User: The target is an SCP2 domain-containing protein from Candidatus Hakubella thermalkaliphila: MTYAYGTAEWEKAYLEMVEKRLATVARPYILGSPEWVATYEKMIQESQEYKEAAKGWEGTVVIHIMANPALGLPEDSYLLLDLWHGECRSVRLVPREVGVKADYILSGELERWEAVTSGALNVTKAMMQGKIKLKGSLAKIVRYVKASTLLTEIATHIETRHLSQLSDEEREQYRKELNELKAEFGF

The starting binder is a nanobody: QVQLVETGGGLVQAGGSLRLSCAASGSTFSFYTMGWFRQAPGKEREFVATIGSIIGTTYYADSVKGRFTISRDNGKNMVYLQMHSLKPEDTAIYYCAATLKFSRGRTELFDYWGQGTQVTVSS

The predicted pose of the binder on its target:
């Protein structure tokens, strides 16, 4: 990979890549794409309701989307939410070796996350029902259920295309883009 | 990348009003957090106001709360600073700034800067 995560060079290149994609990719954004993730970050950071509800929260959270090659996600995807005391410091797509070290990891199949972003599946309920697997303290997640609900609600307001909605041609093009991003950034 | 050009500065009497404009280039303007900063002679550049890109949440320095209003027009790629009840202490070069990062006024987080416009408030 061209850039090593955790370096200033990786962070600068990541933000430049996001800026370039925002200039060229039209809404609605593919779930979990860099432009989708950047929109999610901004909405969390600008939410006063989230800031208040998450005031005591300590710990990083990873959304782990399991690979689905048939739908155009060739490898597992890790969205790292850097959350602390009501602040969202960043949301980044990160390499697997980074994502697996987060304080809380929510793992699920792509279709489960598509249901979450469409409003059909609540994340907290999904964790309790075993539809989304949690690594980390469930008790702490439940204590902050209002914050978790706001994070889900924010995601449902993003103009989103799901990978299940793409044509085969669109999926192949996106797979190529993801392979290039993997080569550059490791994710 | 974005290029920023400020206009609207000038000489105004204390108690007066002035509206600054910042024209931004680029199709990604709607995604930048935008801010106004100012620098008086012999002082460090200081935060005035910021406005978010998506929801549009605003933040103000305490010294300008209630007197200044930041706003944006994403259709025209413009950011504005409406200033009322101006004081001699508001005299400074005012800078428009942009970042893809979230900031409530931390200067070091802003990556793109205009050249500035002078505001002079006479007593």
């Amino acid at each position: 990979m061209t850039y090593a995560y955790g370096t200033a060079e990786w962070e600068k290149a990541y933000l430049e890549m996001v800026e370039k994609r925002l200039a060229t990719v039209a809404r609605p954004y593919i779930l979990g794409s860099p432009e989708w993730v950047a929109t999610y970050e901004k909405m969390i950071q600008e939410s006063q309701e989230y800031k208040e509800a998450a005031k005591g929260w300590e710990g990083t959270v990873v959304i782990h989307i399991m690979a689905n090659p048939a739908l155009g996600l060739p490898e597992d995807s890790y969205l790292l939410l850097d959350l602390w005391h009501g602040e969202c410091r960043s949301v980044r797509l990160v390499p697997r070796e980074v994502g697996v070290k987060a304080d809380y990891i929510l793992s699920g199949e792509l279709e489960r996350w598509e249901a979450v972003t469409s409003g059909a599946l609540n994340v907290t309920k999904a964790m309790m029902q075993g539809k989304i697997k949690l690594k980390g303290s469930l008790a702490k997640i439940v204590r902050y259920v209002k914050a978790s609900t706001l994070l889900t609600e924010i995601a449902t307001h993003i103009e989103t295309r799901h990978l299940s909605q793409l044509s085969d041609e669109e999926r192949e093009q996106y797979r190529k883009e993801l392979n290039e991003l993997k080569a550059e950034f490791g994710f | 990348q974005v290029q920023l050009v400020e206009t609207g500065g000038g000489l105004v009497q204390a108690g007066g009003s002035l509206r600054l404009s910042c024209a931004a280039s680029g199709s990604t303007f709607s995604f930048y957090t935008m801010g106004w900063f100012r620098q008086a002679p012999g002082k460090e550049r200081e935060f005035v106001a910021t406005i978010g890109s998506i929801i549009g949440t605003t933040y103000y320095a305490d010294s300008v709360k209630g007197r200044f209003t930041i706003s944006r027009d994403n259709g025209k790629n413009m950011v504005y600073l409406q200033m009322h009840s101006l004081k001699p202490e508001d005299t400074a070069i005012y800078y428009c700034a942009a970042t893809l990062k979230f900031s409530r006024g931390r200067t070091e987080l802003f990556d793109y800067w205009g050249q500035g416009t002078q505001v002079t408030v006479s007593s």

How does it sit on the target?

Advisor: It lies across a mostly helical surface. Numbering sequentially along each chain, binder F31 in CDR1 packs against target L22, A38, T39 and K42, while binder Y32 and T33 hydrogen-bond to target E19 and K42, respectively. CDR2 gathers around target M43 and E46, and CDR3 reaches target L15, Q45 and E87. All structures and outcomes here are computed, with effects drawn from comparing predicted interfaces rather than from measurements. Each mutant is built on the baseline, the best design so far.

User: Binder T33 hydrogen-bonds to target K42. Does T33L weaken or strengthen the association?

Advisor: It is predicted to weaken it greatly, leaving no reliable pose. Leucine is bulkier and has no hydroxyl to offer the lysine, so size and lost polarity may both matter.

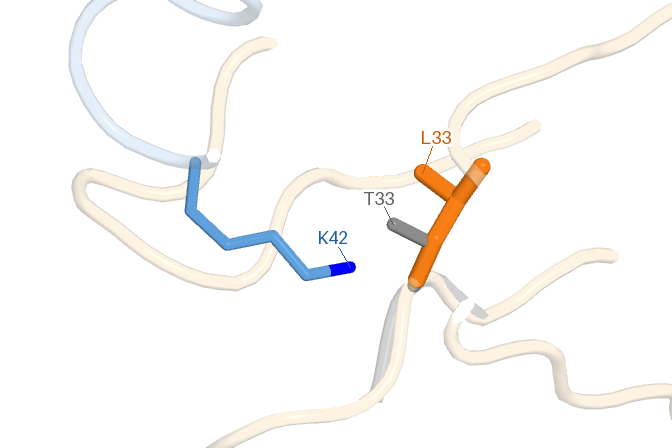
T33L beside target K42, overlaid on the baseline's pose, with the old side chain gray, the new one orange and target residues blue. The close-ups each come from a single predicted structure, whose polar contacts are dashed; the description keeps to bonds found in a majority of the models.

User: Binder Y112 in CDR3 only grazes target E19. Predict the consequence of Y112F for engagement.

Advisor: Probably no change in predicted engagement, so the baseline stays. F112 has no consistent target contact, and the hydroxyl seems to contribute little in this design.

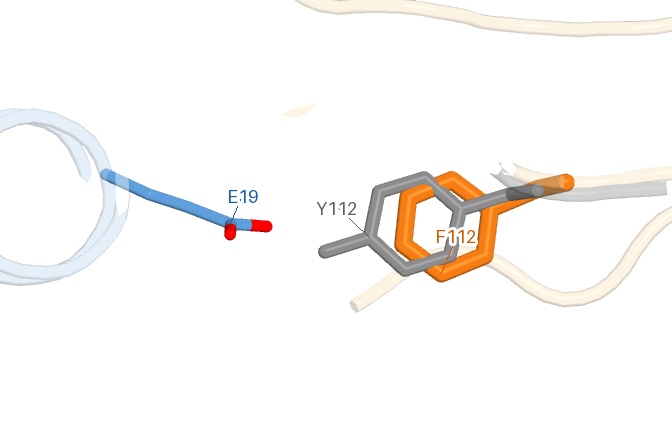
Y112F with target E19.

User: Binder T33 bonds to target K42, binder I54 packs against target K42 and M43 with its backbone bonded to E46, and binder K101 rests on target L15. Hypothetically, would T33A/I54P/K101R make binding worse or better?

Advisor: Far worse, in the prediction, with no dependable placement. Alanine removes the hydroxyl and proline cannot donate a backbone hydrogen bond. Either could hurt, but the edits cannot be separated.

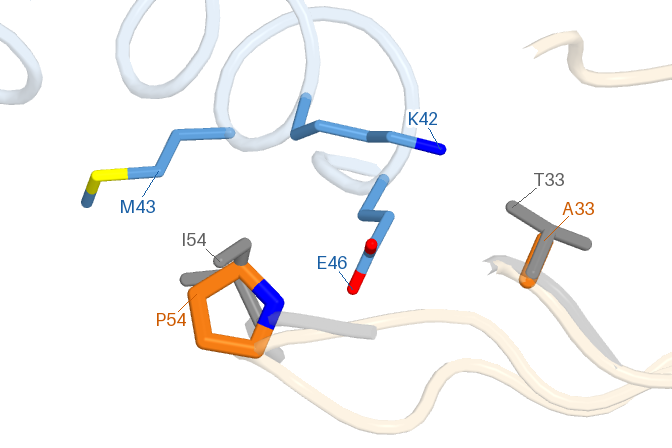
I54P and T33A overlaid on the baseline's pose, with target K42, M43 and E46.

User: Binder G52 skims target E46. Binder I55 packs against target M43 and E46, and binder L100 against target E19, their backbones bonding to target E46 and K42, respectively. Does G52H/I55R/L100N weaken or strengthen the association?

Advisor: The modelled association is much weaker, and the pose becomes uncertain. Histidine may crowd CDR2, while two greasy side chains turn polar. No single edit can be blamed.

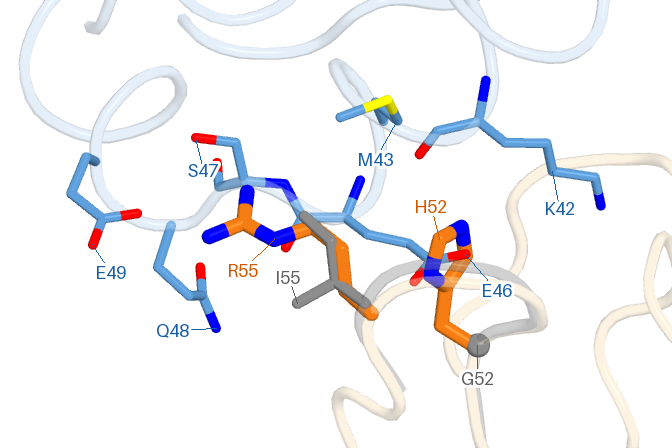
I55R and G52H overlaid on the baseline's pose, near target K42, M43 and E46 through E49.

User: Binder S27 in CDR1 brushes target A23. What do you predict for S27K?

Advisor: Engagement is expected to stay about the same, and the edit is not kept. Lysine also just brushes target A23, suggesting an edge position with room to spare.

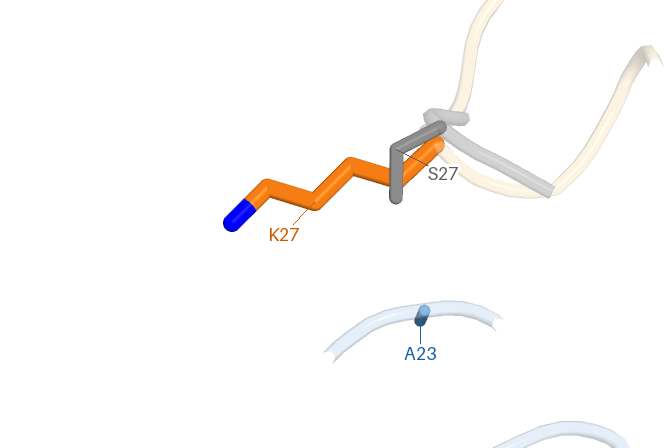
S27K with target A23.

User: Binder F102 in CDR3 lies against target Q45. Would F102L make binding worse or better?

Advisor: Worse, as computed. Leucine still meets target Q45, but binder R104 stops packing against target K51. A flat ring may support this stretch of loop better than a branched chain does.

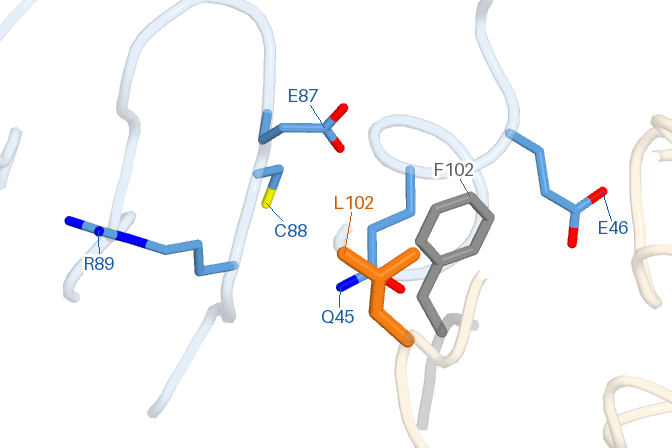
F102L with target Q45, E46, E87, C88 and R89.

User: Binder T28 contacts target L22 and A23. Binder R104 forms a salt bridge with target E87 and lies against the like-charged K51. Does T28N/R104E weaken or strengthen the association?

Advisor: It weakens the predicted association. N28 keeps target L22 and bonds to the backbone of target E19, while binder S27 takes over packing on target A23. E104 pairs with target K51 but now sits near the acidic E87. The reversal apparently trades one repulsion for another, though either edit could cause the loss.

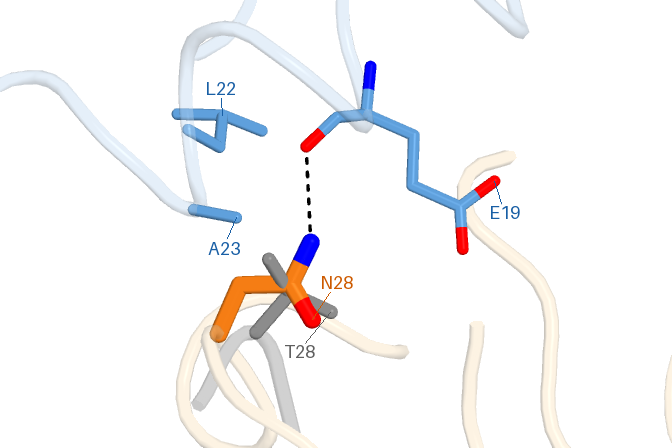
T28N with target E19, L22 and A23.

User: Binder F31 nestles among target L22, A38, T39 and K42, and its backbone bonds to that lysine. Predict the consequence of F31Y.

Advisor: Probably much weaker engagement, as the prediction no longer settles on a pose. Only a hydroxyl is added, which suggests a snug, largely nonpolar pocket with no place for it.

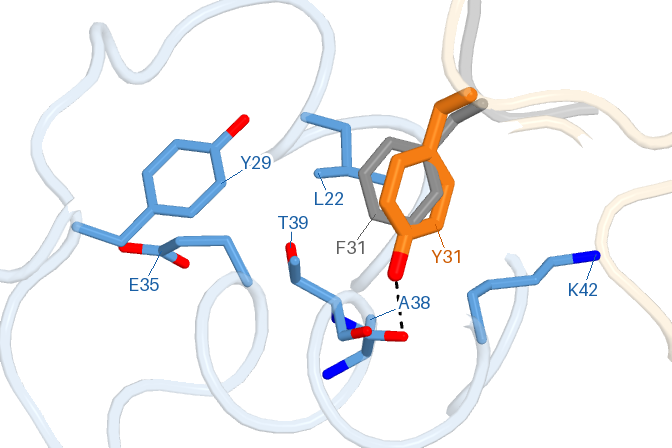
F31Y with target L22, Y29, E35, A38, T39 and K42.

User: Binder I54 contacts target K42, M43 and E46. In CDR3, binder T99 grazes target K42 and binder K101 rests on target L15. Would I54F/T99G/K101R make binding worse or better?

Advisor: Better, by prediction, and this mutant becomes the baseline. F54 adds packing on target T39, and G99 still only grazes target K42. R101 keeps target L15 and forms a salt bridge with target E11, despite nearing the positive R92. Binder I55 shifts from target M43 to S47, and binder Q1 and L100 lose their contacts with target E19. Broader packing and the new charge pair may both help, but the credit cannot be divided.

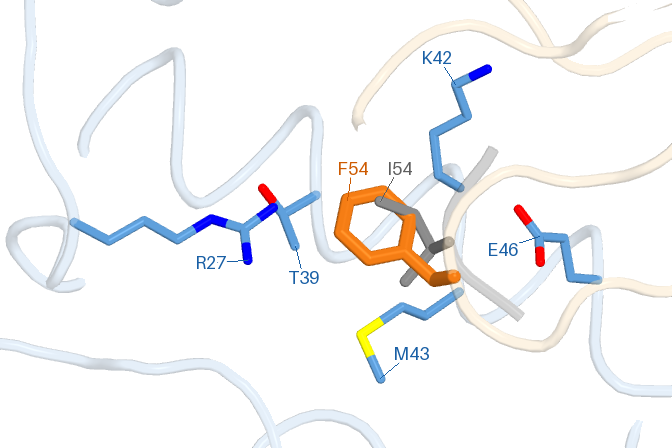
I54F with target R27, T39, K42, M43 and E46.

User: Binder Y32 both packs against and hydrogen-bonds to target E19. Does Y32H weaken or strengthen the association?

Advisor: It does neither in the prediction, so tyrosine stays. Histidine loses the packing but keeps the hydrogen bond, which may be the more useful contact.

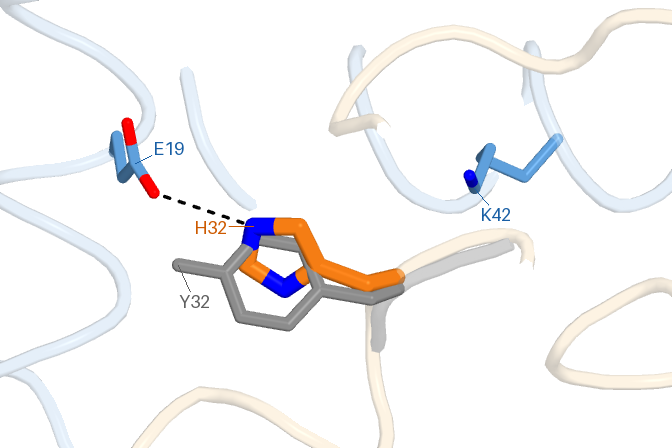
Y32H with target E19 and K42.

User: Binder F54 now covers target T39, K42 and M43, with a backbone bond to target E46. What do you predict for F54L?

Advisor: Probably no change in modelled engagement, and phenylalanine remains. Leucine makes the same contacts. Binder I55 regains target M43, while binder S53 loses its side-chain bond to target E46. This patch seems to need hydrophobic cover without requiring a ring.

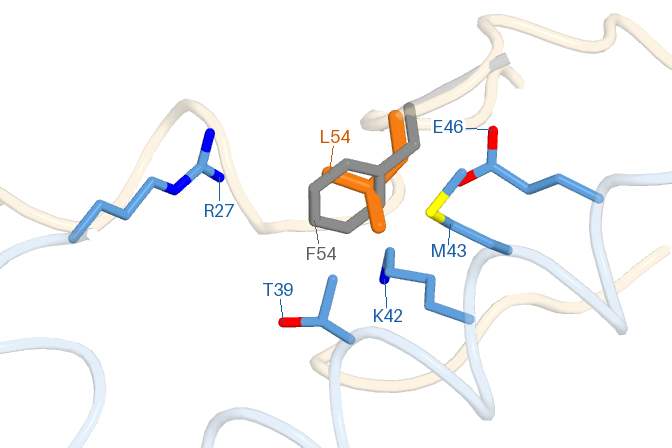
F54L with target R27, T39, K42, M43 and E46.

User: In this baseline, binder F102 packs against target Q45 and E46. Would F102Y make binding worse or better?

Advisor: Better, as computed, so it is carried forward. Tyrosine keeps both contacts, binder G99 gains a backbone bond to target K42, and binder R104 packs against target K51. With leucine faring worse, a ring seems useful here. The hydroxyl may suit the polar surroundings, though it shows no hydrogen bond of its own to the target.

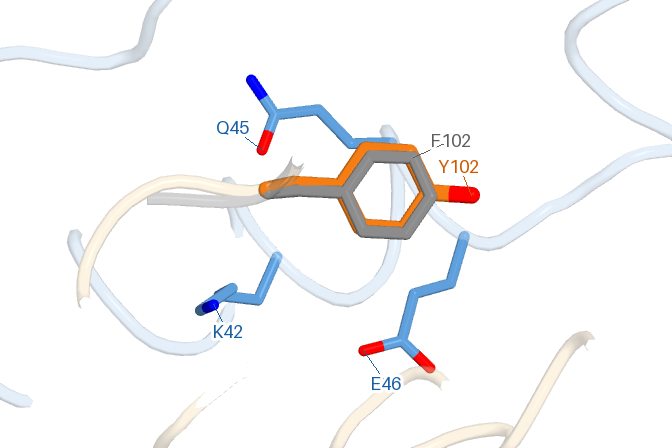
F102Y with target K42, Q45 and E46.

User: Binder F31 currently touches target L22, A38 and K42, and the backbone of binder G56 bonds to target E46. Does F31W/G56R weaken or strengthen the association?

Advisor: It is predicted to weaken it sharply. W31 adds target T39 and a backbone bond to target K42, and binder Q1 regains target E19. However, R56 hardly reaches target E46, and binder T57 stops packing there. Tryptophan may strain the pocket, or CDR2 may need glycine's flexibility, and this mutant cannot tell which.

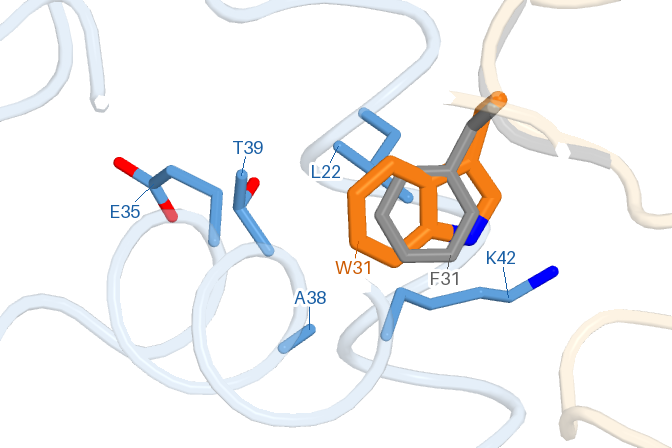
F31W with target L22, E35, A38, T39 and K42.

User: Binder G52 skims target E46, and binder S53 bonds to it through both backbone and side chain. Predict the consequence of G52K/S53Y.

Advisor: Far weaker engagement is expected, with no trustworthy pose. Two small residues become large where CDR2 hugs the helix, so crowding is plausible, though neither edit is tested alone.

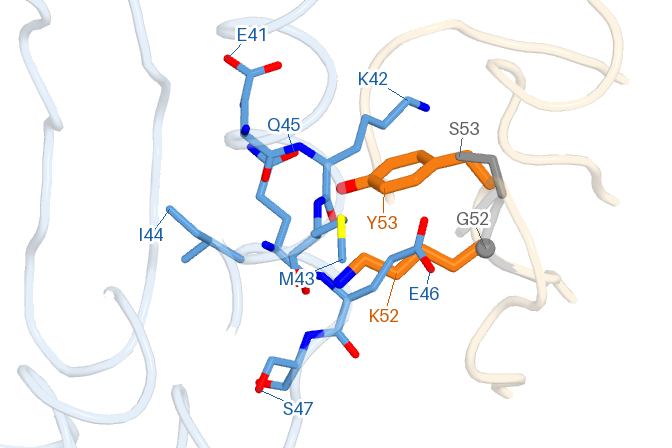
S53Y and G52K overlaid on the baseline's pose, with target E41 through S47.

User: Binder F54 sits on target T39, K42 and M43, and the backbone of binder G99 bonds to target K42. Would F54W/G99I make binding worse or better?

Advisor: Much worse, in the prediction, which cannot place the binder with confidence. Both edits add bulk near target K42, and either may exceed the space available.

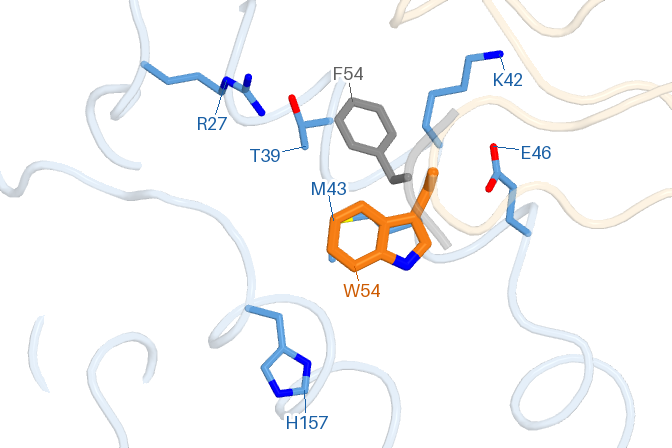
F54W overlaid on the baseline's pose, with target R27, T39, K42, M43, E46 and H157.

User: Binder I55 packs against target M43, E46 and S47, with a backbone bond to that glutamate. Binder G105 in CDR3 has no lasting target contact. Does I55L/G105D weaken or strengthen the association?

Advisor: It strengthens the predicted association, giving a new baseline. L55 gives up target M43 but keeps the rest, and D105 makes no stable contact. Binder S53 switches its side-chain bond from target E46 to K42, and binder L100 regains target E19. Binder G56 loses its bond to target E46, and binder R104 its packing on target K51. The loops may settle more favorably, but these contacts do not reveal which edit helps.

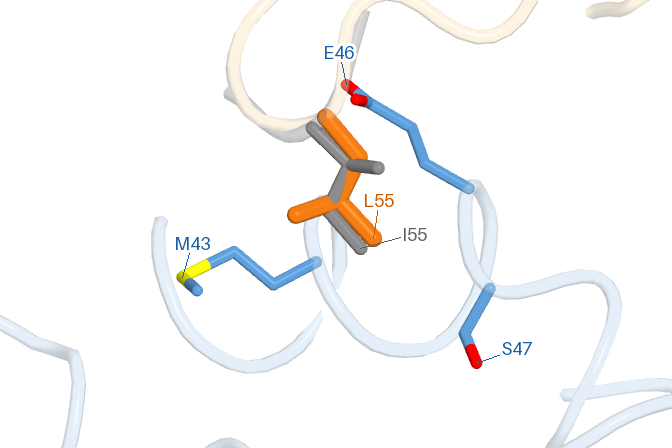
I55L with target M43, E46 and S47.

User: Binder S103 and F110, both in CDR3, make no regular contact with the target. What do you predict for S103A/F110Y?

Advisor: Probably weaker engagement, as modelled, so neither is kept. The new residues also lack steady contacts, leaving the loss unexplained, although a change in loop shape is possible.

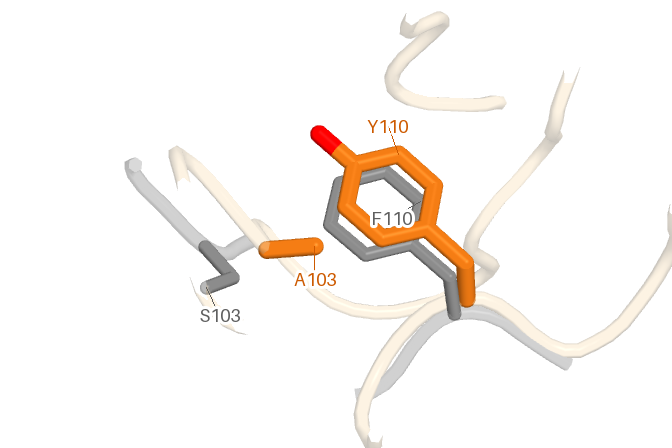
S103A and F110Y, with no target residue close enough to draw.

User: Which design is best overall?

Advisor: The one carrying I54F/I55L/T99G/K101R/F102Y/G105D: QVQLVETGGGLVQAGGSLRLSCAASGSTFSFYTMGWFRQAPGKEREFVATIGSFLGTTYYADSVKGRFTISRDNGKNMVYLQMHSLKPEDTAIYYCAAGLRYSRDRTELFDYWGQGTQVTVSS

It is predicted to bind far better than the start, with a confidently modelled interface. Binder R101 still packs against target L15, but its salt bridge to target E11 is absent from this final structure.

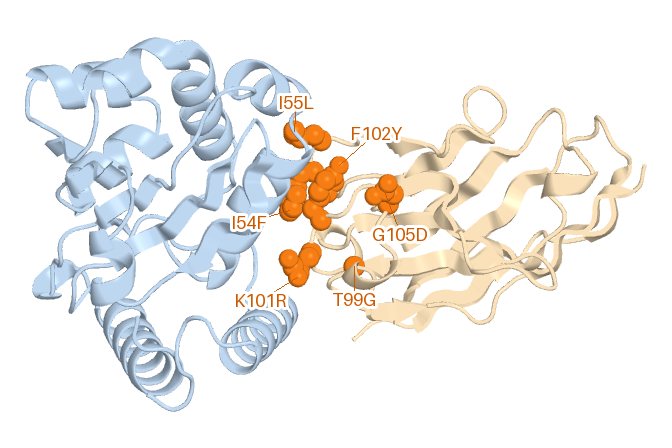
The final complex, with the target pale blue, the binder pale orange and side chains that differ from the start as orange spheres.

User: What does this target want from a binder?

Advisor: The predictions favor a close fit around target K42 and E46, held largely by backbone hydrogen bonds and small polar side chains such as binder T33 and S53. Around that center, they favor phenylalanine at binder position 31 against target L22 and A38, phenylalanine or leucine at 54 over target T39 and M43, and an aromatic ring, preferably tyrosine, at 102 against target Q45. Binder position 32 accepts tyrosine or histidine as a partner for target E19. The best design also has L55, G99, R101 and D105, each supported only in combination, and retains R104 paired with target E87.

The predictions argue against tyrosine at binder position 31 and leucine at 33 or 102. Less certainly, since the edits come in groups, they disfavor proline at 54, tryptophan at 31 or 54, and added bulk at 52, 53, 56 or 99. Even CDR3 positions without steady target contacts deserve care, because editing them can still weaken predicted binding.